# Mutating an antibody Fv against an RNA-binding S4 domain-containing protein

The target is an RNA-binding S4 domain-containing protein from Enterobacterales.

Target sequence: MKEKPTETVRLDKWLWAARFYKTRALAREMIEGGKVHYNGQRSKPGKIVELDAMLTLRQGNDERTVRIIGITEQRRPASEAVNLYEETAESIEKREKNGPGAQNERPDHAAP

Starting Fv, numbered sequentially along each chain: VH: QVQLQQSGPELVKPGASVKISCKASGYDFAAFALSWVKQRPGEGPEWIGRILPLNGKISSTGKFKDKATLTADKSSNTAYIHLSSLTSEDSAVYFCARVPRPGVLAYWGQGTTLTVSS VL: DIQMTQSPASLSASVGEAVTITCRLSENISTELAWYQQKQGKSPQLLVYRASKLAEGVPSRFSGSGSGTQFSLKINSLQPEDFGTYYCQHSDGSTLTFGGGTKLEIK

Predicted structure:
């Protein structure tokens, strides 16, 4: 069993810290279920996240593509968590074309 | 109210080394990359590299690989650039800058003037 | 490495005039291009990112345009506070390169 250094952050933990999912267990389920792609490909909960990586993830009825611009394992208030990523203009546009549900609060529907 | 406060001006002799500091406040220092930029008088800025304080990972241009060493101390929210084997070509203002988005430097320190003179 | 050429190197203009500064890249690659203003003795300040989007708080008299290998910054109705040096900056996602600058002096 590999000891996890404190300097790395797993994908499941990062998704929870960024408030895309309410629990780490839910984040793990979504990754394993193919609802989260890392740089265009299915991934594993233990993937170590990197700056500039592109995530495509399903969040309720919405699909988002975001660039990782901050990395932490701490789950911060929603106003700070939104600083960890930037949704692409294409992703925002696609969600607006596909129906209502325009962004009300960046990642807030995942709040604890 | 992101703030980046750099250490004061340095006057050093050729062949010496110097360490410039950049103390961060107003954001989660460990979570975001911090860049260093060199600017000689009358010249454009030149990107040296960046460090992610969380894990110490560095991205930099090869030009500075033997000149500059980037470090970060998470406990003091301070990043450092160490410049070695100084020559007059190293005389410049050095800026730290936080990247709010990949490739965009939106929050800058005030700059640190380094003068290398005999 | 990508070469960036800003032109003109210096420019004098009167308050109220429109000016255009250009930035050419040696390669046509899809990258993030930004424009900065720098006053003497100060750090650079972001004006434009992703070629055409204004940074927060930047007056609407500034605009960016361009794609491919040619990009422009335009200042409409030049104001006294606009003097300084302007830099373009290219990013390929992991490294950054700055142009040589355009010094703008107000007559």

All structures and effects on binding described here are computational predictions, not measurements.

## 1. VH Leu54 to Ser

Mutating VH Leu54 to Ser, in CDR-H2, leaves predicted binding about the same. Leucine rests against target Glu7 and Ile71, whereas the smaller, polar serine only grazes them. This contact therefore seems to contribute little, and the starting design is kept.

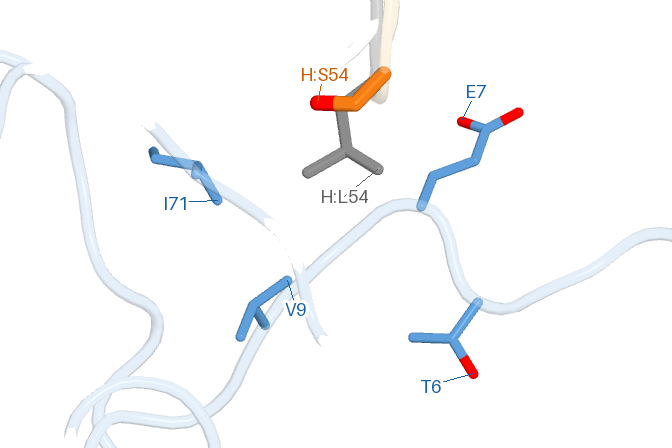
VH Leu54 (gray) to Ser (orange), with target Thr6, Glu7, Val9 and Ile71 in blue. Throughout, dashed lines are the polar contacts of just the one model drawn; only those that persist from model to model count as bonds in the text.

## 2. VL Asp92 to Tyr

VL Asp92 to Tyr, in CDR-L3, is predicted to strengthen binding. Neither side chain makes a lasting contact with the target, so the contacts do not explain the gain. Removing a negative charge may help indirectly at a site with several acidic residues. This variant becomes the best design so far.

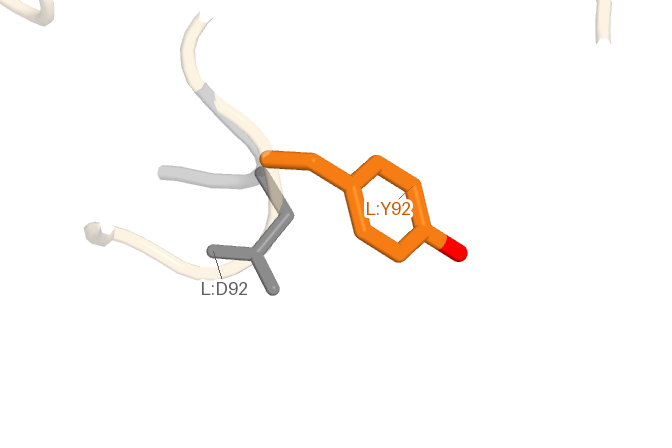
VL Asp92 to Tyr, with no target residue near enough to be drawn.

## 3. VH Leu52 to Ile

Changing VH Leu52 to Ile, in CDR-H2, brings a large predicted loss. Leucine lies against the hydrophobic target residues Leu51 and Ile71; with isoleucine, the Fv cannot be placed reliably. The two side chains are isomers that branch at different carbons, which suggests that shape matters here as well as hydrophobicity.

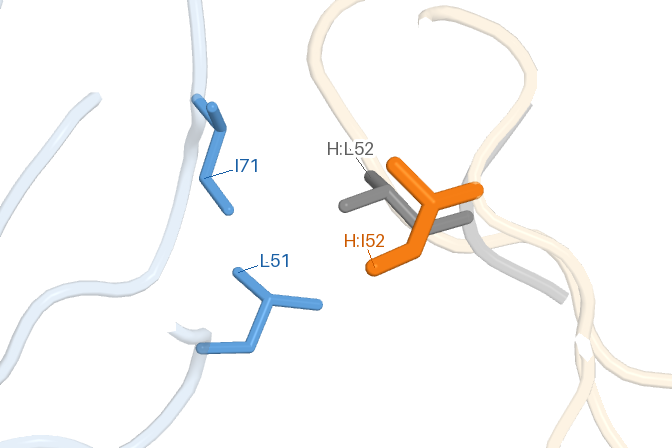
VH Leu52 to Ile, with target Leu51 and Ile71.

## 4. VH Lys57 to Arg

With VH Lys57 to Arg, in CDR-H2, predicted binding is essentially unchanged. In the best design so far, lysine only brushes target Glu50, while arginine forms a salt bridge with it. The pairing brings no evident benefit, perhaps because water competes for both charges. Lys57 stays.

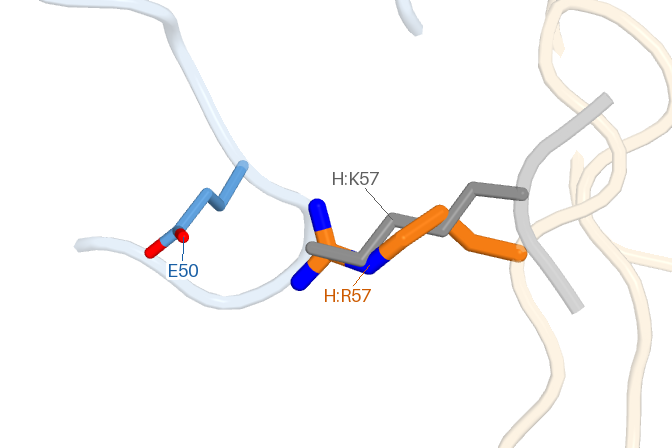
VH Lys57 to Arg, with target Glu50.

## 5. VH Phe32 to Tyr

VH Phe32 to Tyr, in CDR-H1, is predicted to impair binding severely. Phenylalanine nestles against target Ile69, Gly70, Asn83 and Leu84. Tyrosine retains only Asn83 and Leu84, and the Fv shifts on the target. The added hydroxyl probably lacks room or a hydrogen-bonding partner in this largely nonpolar patch.

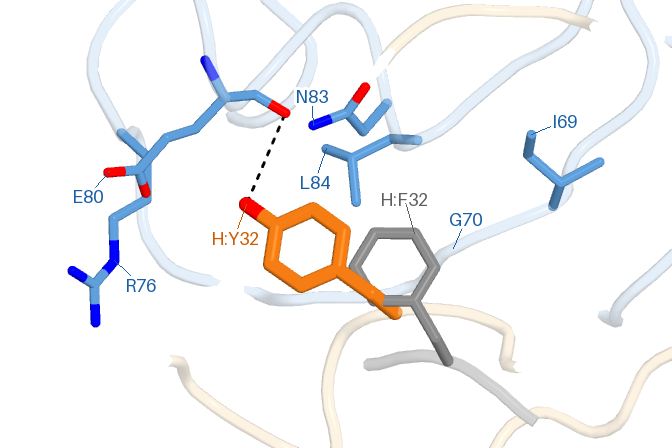
VH Phe32 to Tyr, with target residues including Ile69, Gly70, Asn83 and Leu84.

## 6. VH Ala33 to Leu

The variant carrying VH Ala33 to Leu, in CDR-H1, is far inferior by the score. Alanine makes slight contact with target Leu51, and leucine leaves the model without a dependable binding orientation. A light contact need not mean spare room: the larger side chain may crowd the target or the neighbouring antibody loops.

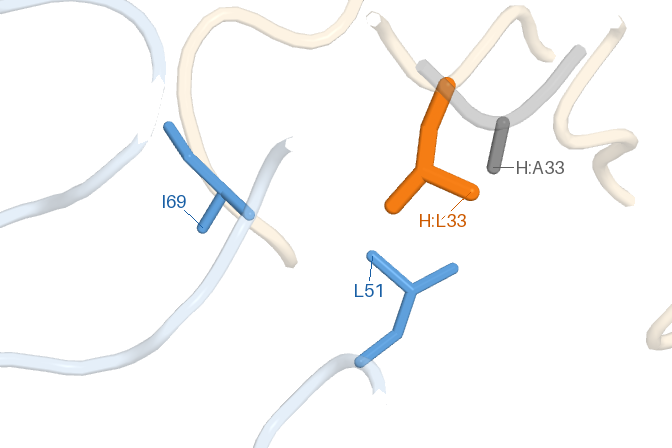
VH Ala33 to Leu, with target Leu51 and Ile69.

## 7. VH Pro100 to Gly

Mutating VH Pro100 to Gly, in CDR-H3, gives a predicted gain. Both residues only skim target Ile69, but the adjacent VH Val99 now settles against that side chain. Glycine permits backbone angles that proline forbids, so the loop may relax into a closer hydrophobic fit. This variant, which also carries VL Tyr92, becomes the best design so far.

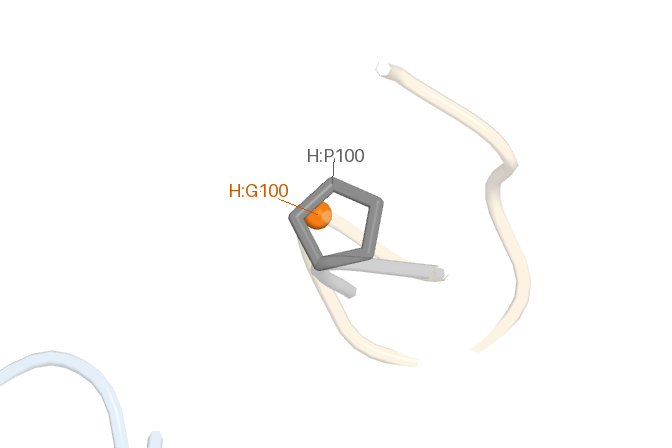
VH Pro100 to Gly, with no target residue close enough to appear.

## 8. VH Leu52 to Arg

Predicted binding is much weaker after VH Leu52 to Arg. Leucine sits against target Leu51, whereas arginine yields no trustworthy model of the complex. A long, charged side chain is probably a poor match for a hydrophobic spot that did not accommodate even isoleucine.

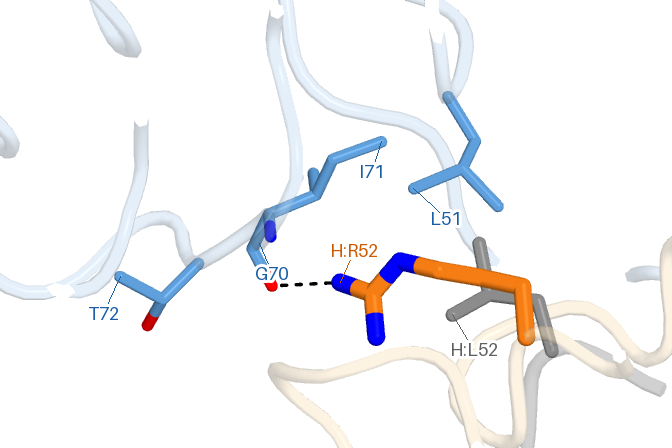
VH Leu52 to Arg, with target Leu51, Gly70, Ile71 and Thr72.

## 9. VH Pro102 to Gly

VH Pro102 to Gly, in CDR-H3, is predicted to weaken binding. The proline ring fits against target Arg67, Ile69 and Glu86, while glycine keeps only a faint contact with Glu86. VH Val99 also loses its hold on target Ile69, and a salt bridge gained between VH Lys57 and target Glu50 does not compensate. This proline seems to supply both contact surface and a useful loop shape.

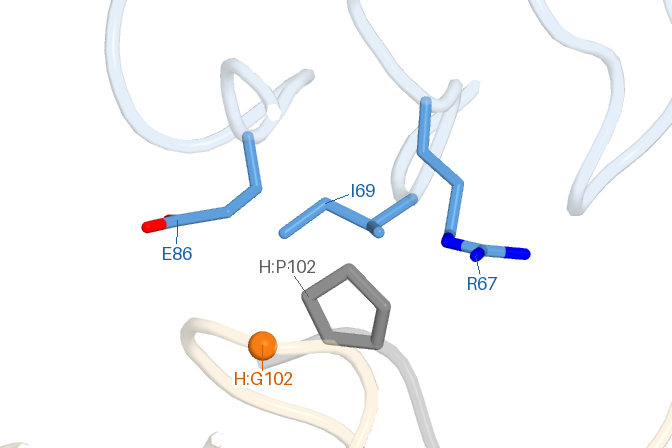
VH Pro102 to Gly, with target Arg67, Ile69 and Glu86.

## 10. VH Asn55 to Pro

A large predicted loss follows VH Asn55 to Pro, in CDR-H2. Asparagine leans on target Glu7, which proline scarcely reaches. The Fv moves, and packing is lost between VH Arg50 and target Leu51 and between VH Leu54 and target Ile71. Proline restricts the backbone and has no amide hydrogen, so it may distort the whole loop.

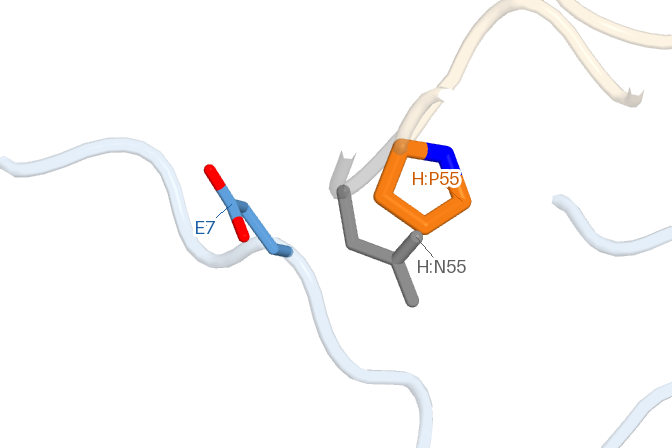
VH Asn55 to Pro, with target Glu7.

## 11. VH Asp28 to Thr

VH Asp28 to Thr, in CDR-H1, is predicted to weaken binding greatly. Aspartate makes marginal contact with target Thr72, and threonine makes similarly slight contact with target Gln74. So small a change in contacts does not account for the result.

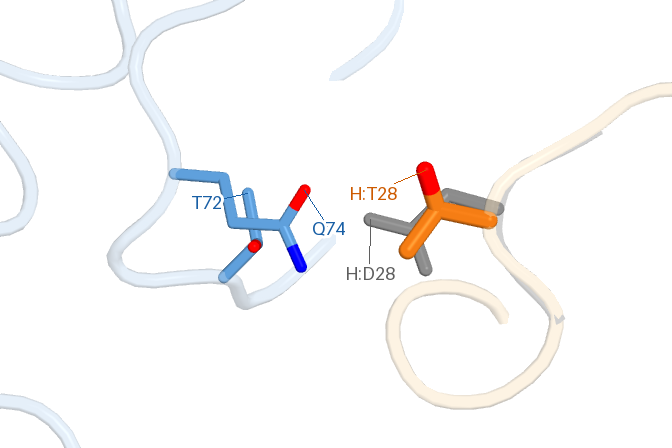
VH Asp28 to Thr, with target Thr72 and Gln74.

## 12. VL Ser94 to Asn

Changing VL Ser94 to Asn, in CDR-L3, makes predicted binding much weaker. Serine hardly meets target Asp52, whereas asparagine lies against target Arg67 and hydrogen-bonds to it. However, the Fv is repositioned, and VL Arg50 in CDR-L2 loses its salt bridge with target Glu86. The new bond apparently comes at the expense of a better overall arrangement.

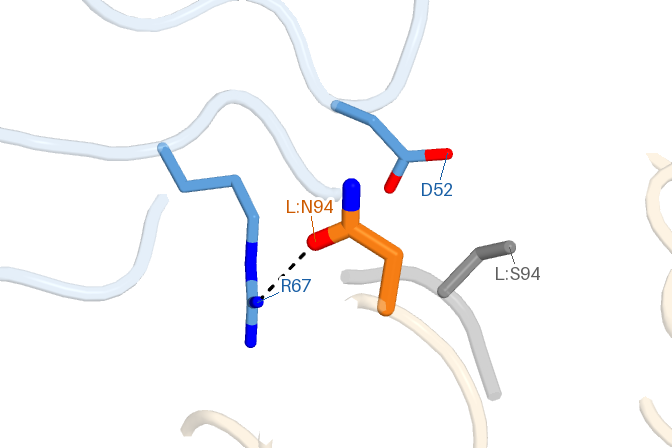
VL Ser94 to Asn, with the previous Fv overlaid on the new pose and target Asp52 and Arg67 drawn.

## 13. VH Pro102 to Ile

The VH Pro102 to Ile variant is inferior by the score. Isoleucine keeps none of proline's contacts with target Arg67, Ile69 and Glu86, and the binding orientation changes. Since neither glycine nor a larger hydrophobic residue replaces it, proline's value probably lies in its compact ring and constrained backbone.

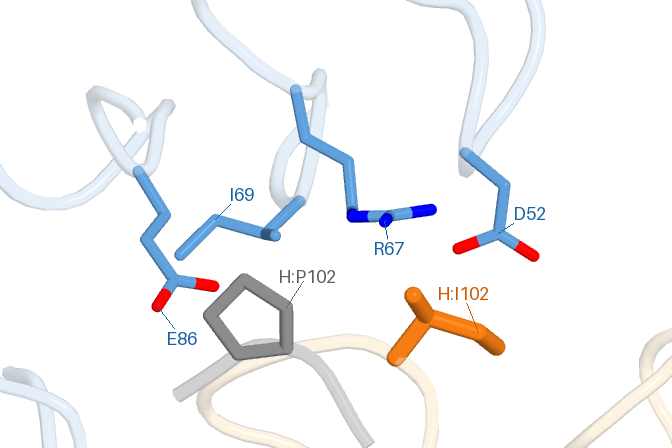
VH Pro102 to Ile, with target Asp52, Arg67, Ile69 and Glu86.

## 14. VH Arg101 to Glu

Mutating VH Arg101 to Glu, in CDR-H3, is predicted to impair binding sharply. Arginine lies along target Glu86 and forms a salt bridge with it. Glutamate has only a glancing contact with target Asn83, and the Fv is displaced. Reversing the charge likely turns attraction to target Glu86 into repulsion.

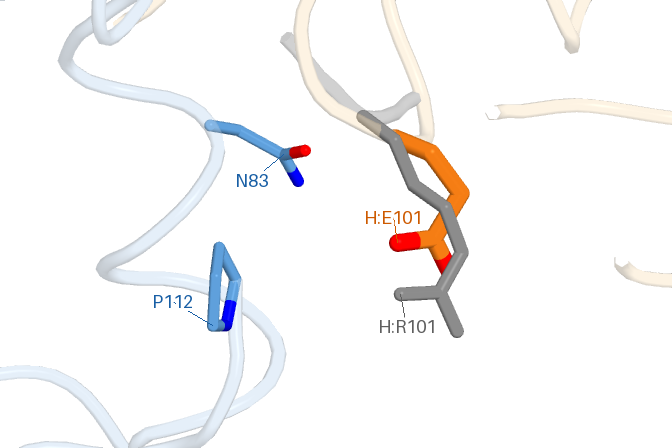
VH Arg101 to Glu, with the previous Fv overlaid on the new pose and target Asn83 and Pro112 drawn.

## 15. VH Arg50 to His

VH Arg50 to His, in CDR-H2, produces a predicted loss. Arginine both rests on target Leu51 and forms a salt bridge with target Asp52. Histidine loses the bridge and only grazes Leu51. Being shorter and mostly uncharged at neutral pH, it seems ill suited to either role.

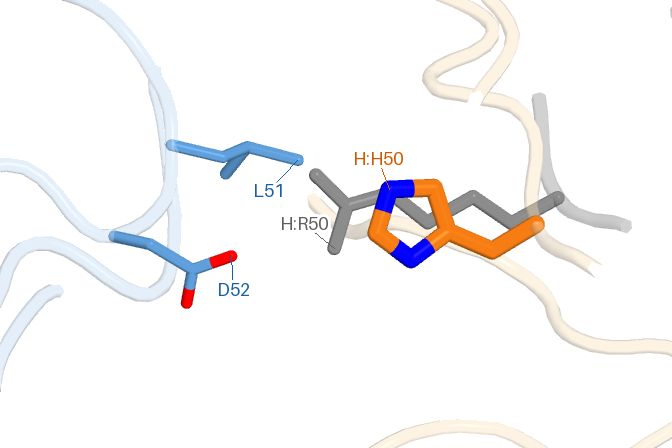
VH Arg50 to His, with target Leu51 and Asp52.

## 16. VH Leu52 to Tyr

With VH Leu52 to Tyr, predicted binding is far weaker. In place of leucine's contact with target Leu51, tyrosine gives no reliably docked complex. Isoleucine, arginine and tyrosine differ widely yet share this outcome, which points to a tight space suited to leucine's size and shape.

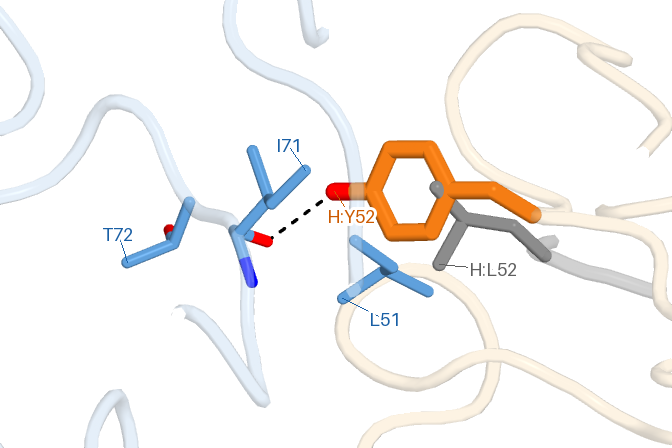
VH Leu52 to Tyr, with target Leu51, Ile71 and Thr72.

## What the target wants from a binder

The best design overall combines VL Asp92 to Tyr with VH Pro100 to Gly. It is far superior to the starting Fv by the score, and its interface is modelled with confidence.

Final Fv: VH: QVQLQQSGPELVKPGASVKISCKASGYDFAAFALSWVKQRPGEGPEWIGRILPLNGKISSTGKFKDKATLTADKSSNTAYIHLSSLTSEDSAVYFCARVGRPGVLAYWGQGTTLTVSS VL: DIQMTQSPASLSASVGEAVTITCRLSENISTELAWYQQKQGKSPQLLVYRASKLAEGVPSRFSGSGSGTQFSLKINSLQPEDFGTYYCQHSYGSTLTFGGGTKLEIK

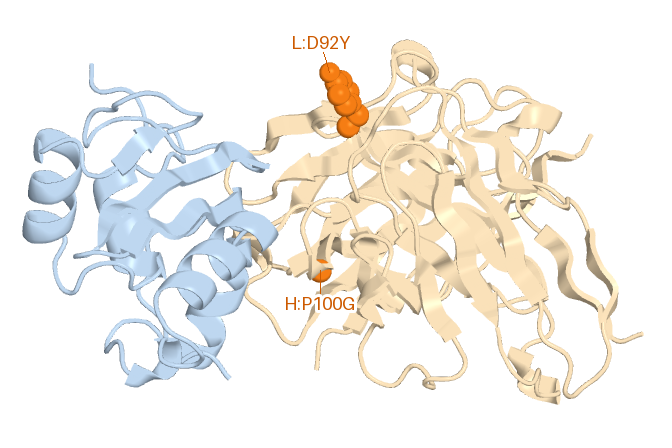
The final complex, with the target in pale blue, the Fv in pale orange and the side chains that differ from the start as orange spheres.

The predictions favor closely fitted nonpolar side chains over target Leu51, Ile69 and Leu84: phenylalanine at VH 32, leucine at VH 52 and proline at VH 102, with a small alanine at VH 33. Glycine at VH 100 appears to let VH Val99 join this surface. Tyrosine is preferred to aspartate at VL 92, despite making no steady contact.

They also favor long, positive side chains facing the target's acids, with VH Arg50 pairing with target Asp52 and VH Arg101 with target Glu86. The final model further includes salt bridges from VL Arg50 to target Glu86 and from framework VH Lys74 to target Glu7, plus a backbone hydrogen bond between VH Ala31 and target Ile71. These antibody positions were not mutated, so their importance is untested.

VH 54 tolerates serine and VH 57 tolerates arginine. The predictions argue against added bulk or altered shape at VH 32, 33 and 52, negative charge at VH 101, proline at VH 55, threonine at VH 28 and asparagine at VL 94. Against this target, preserving the overall fit appears to matter more than adding a hydrogen bond or salt bridge.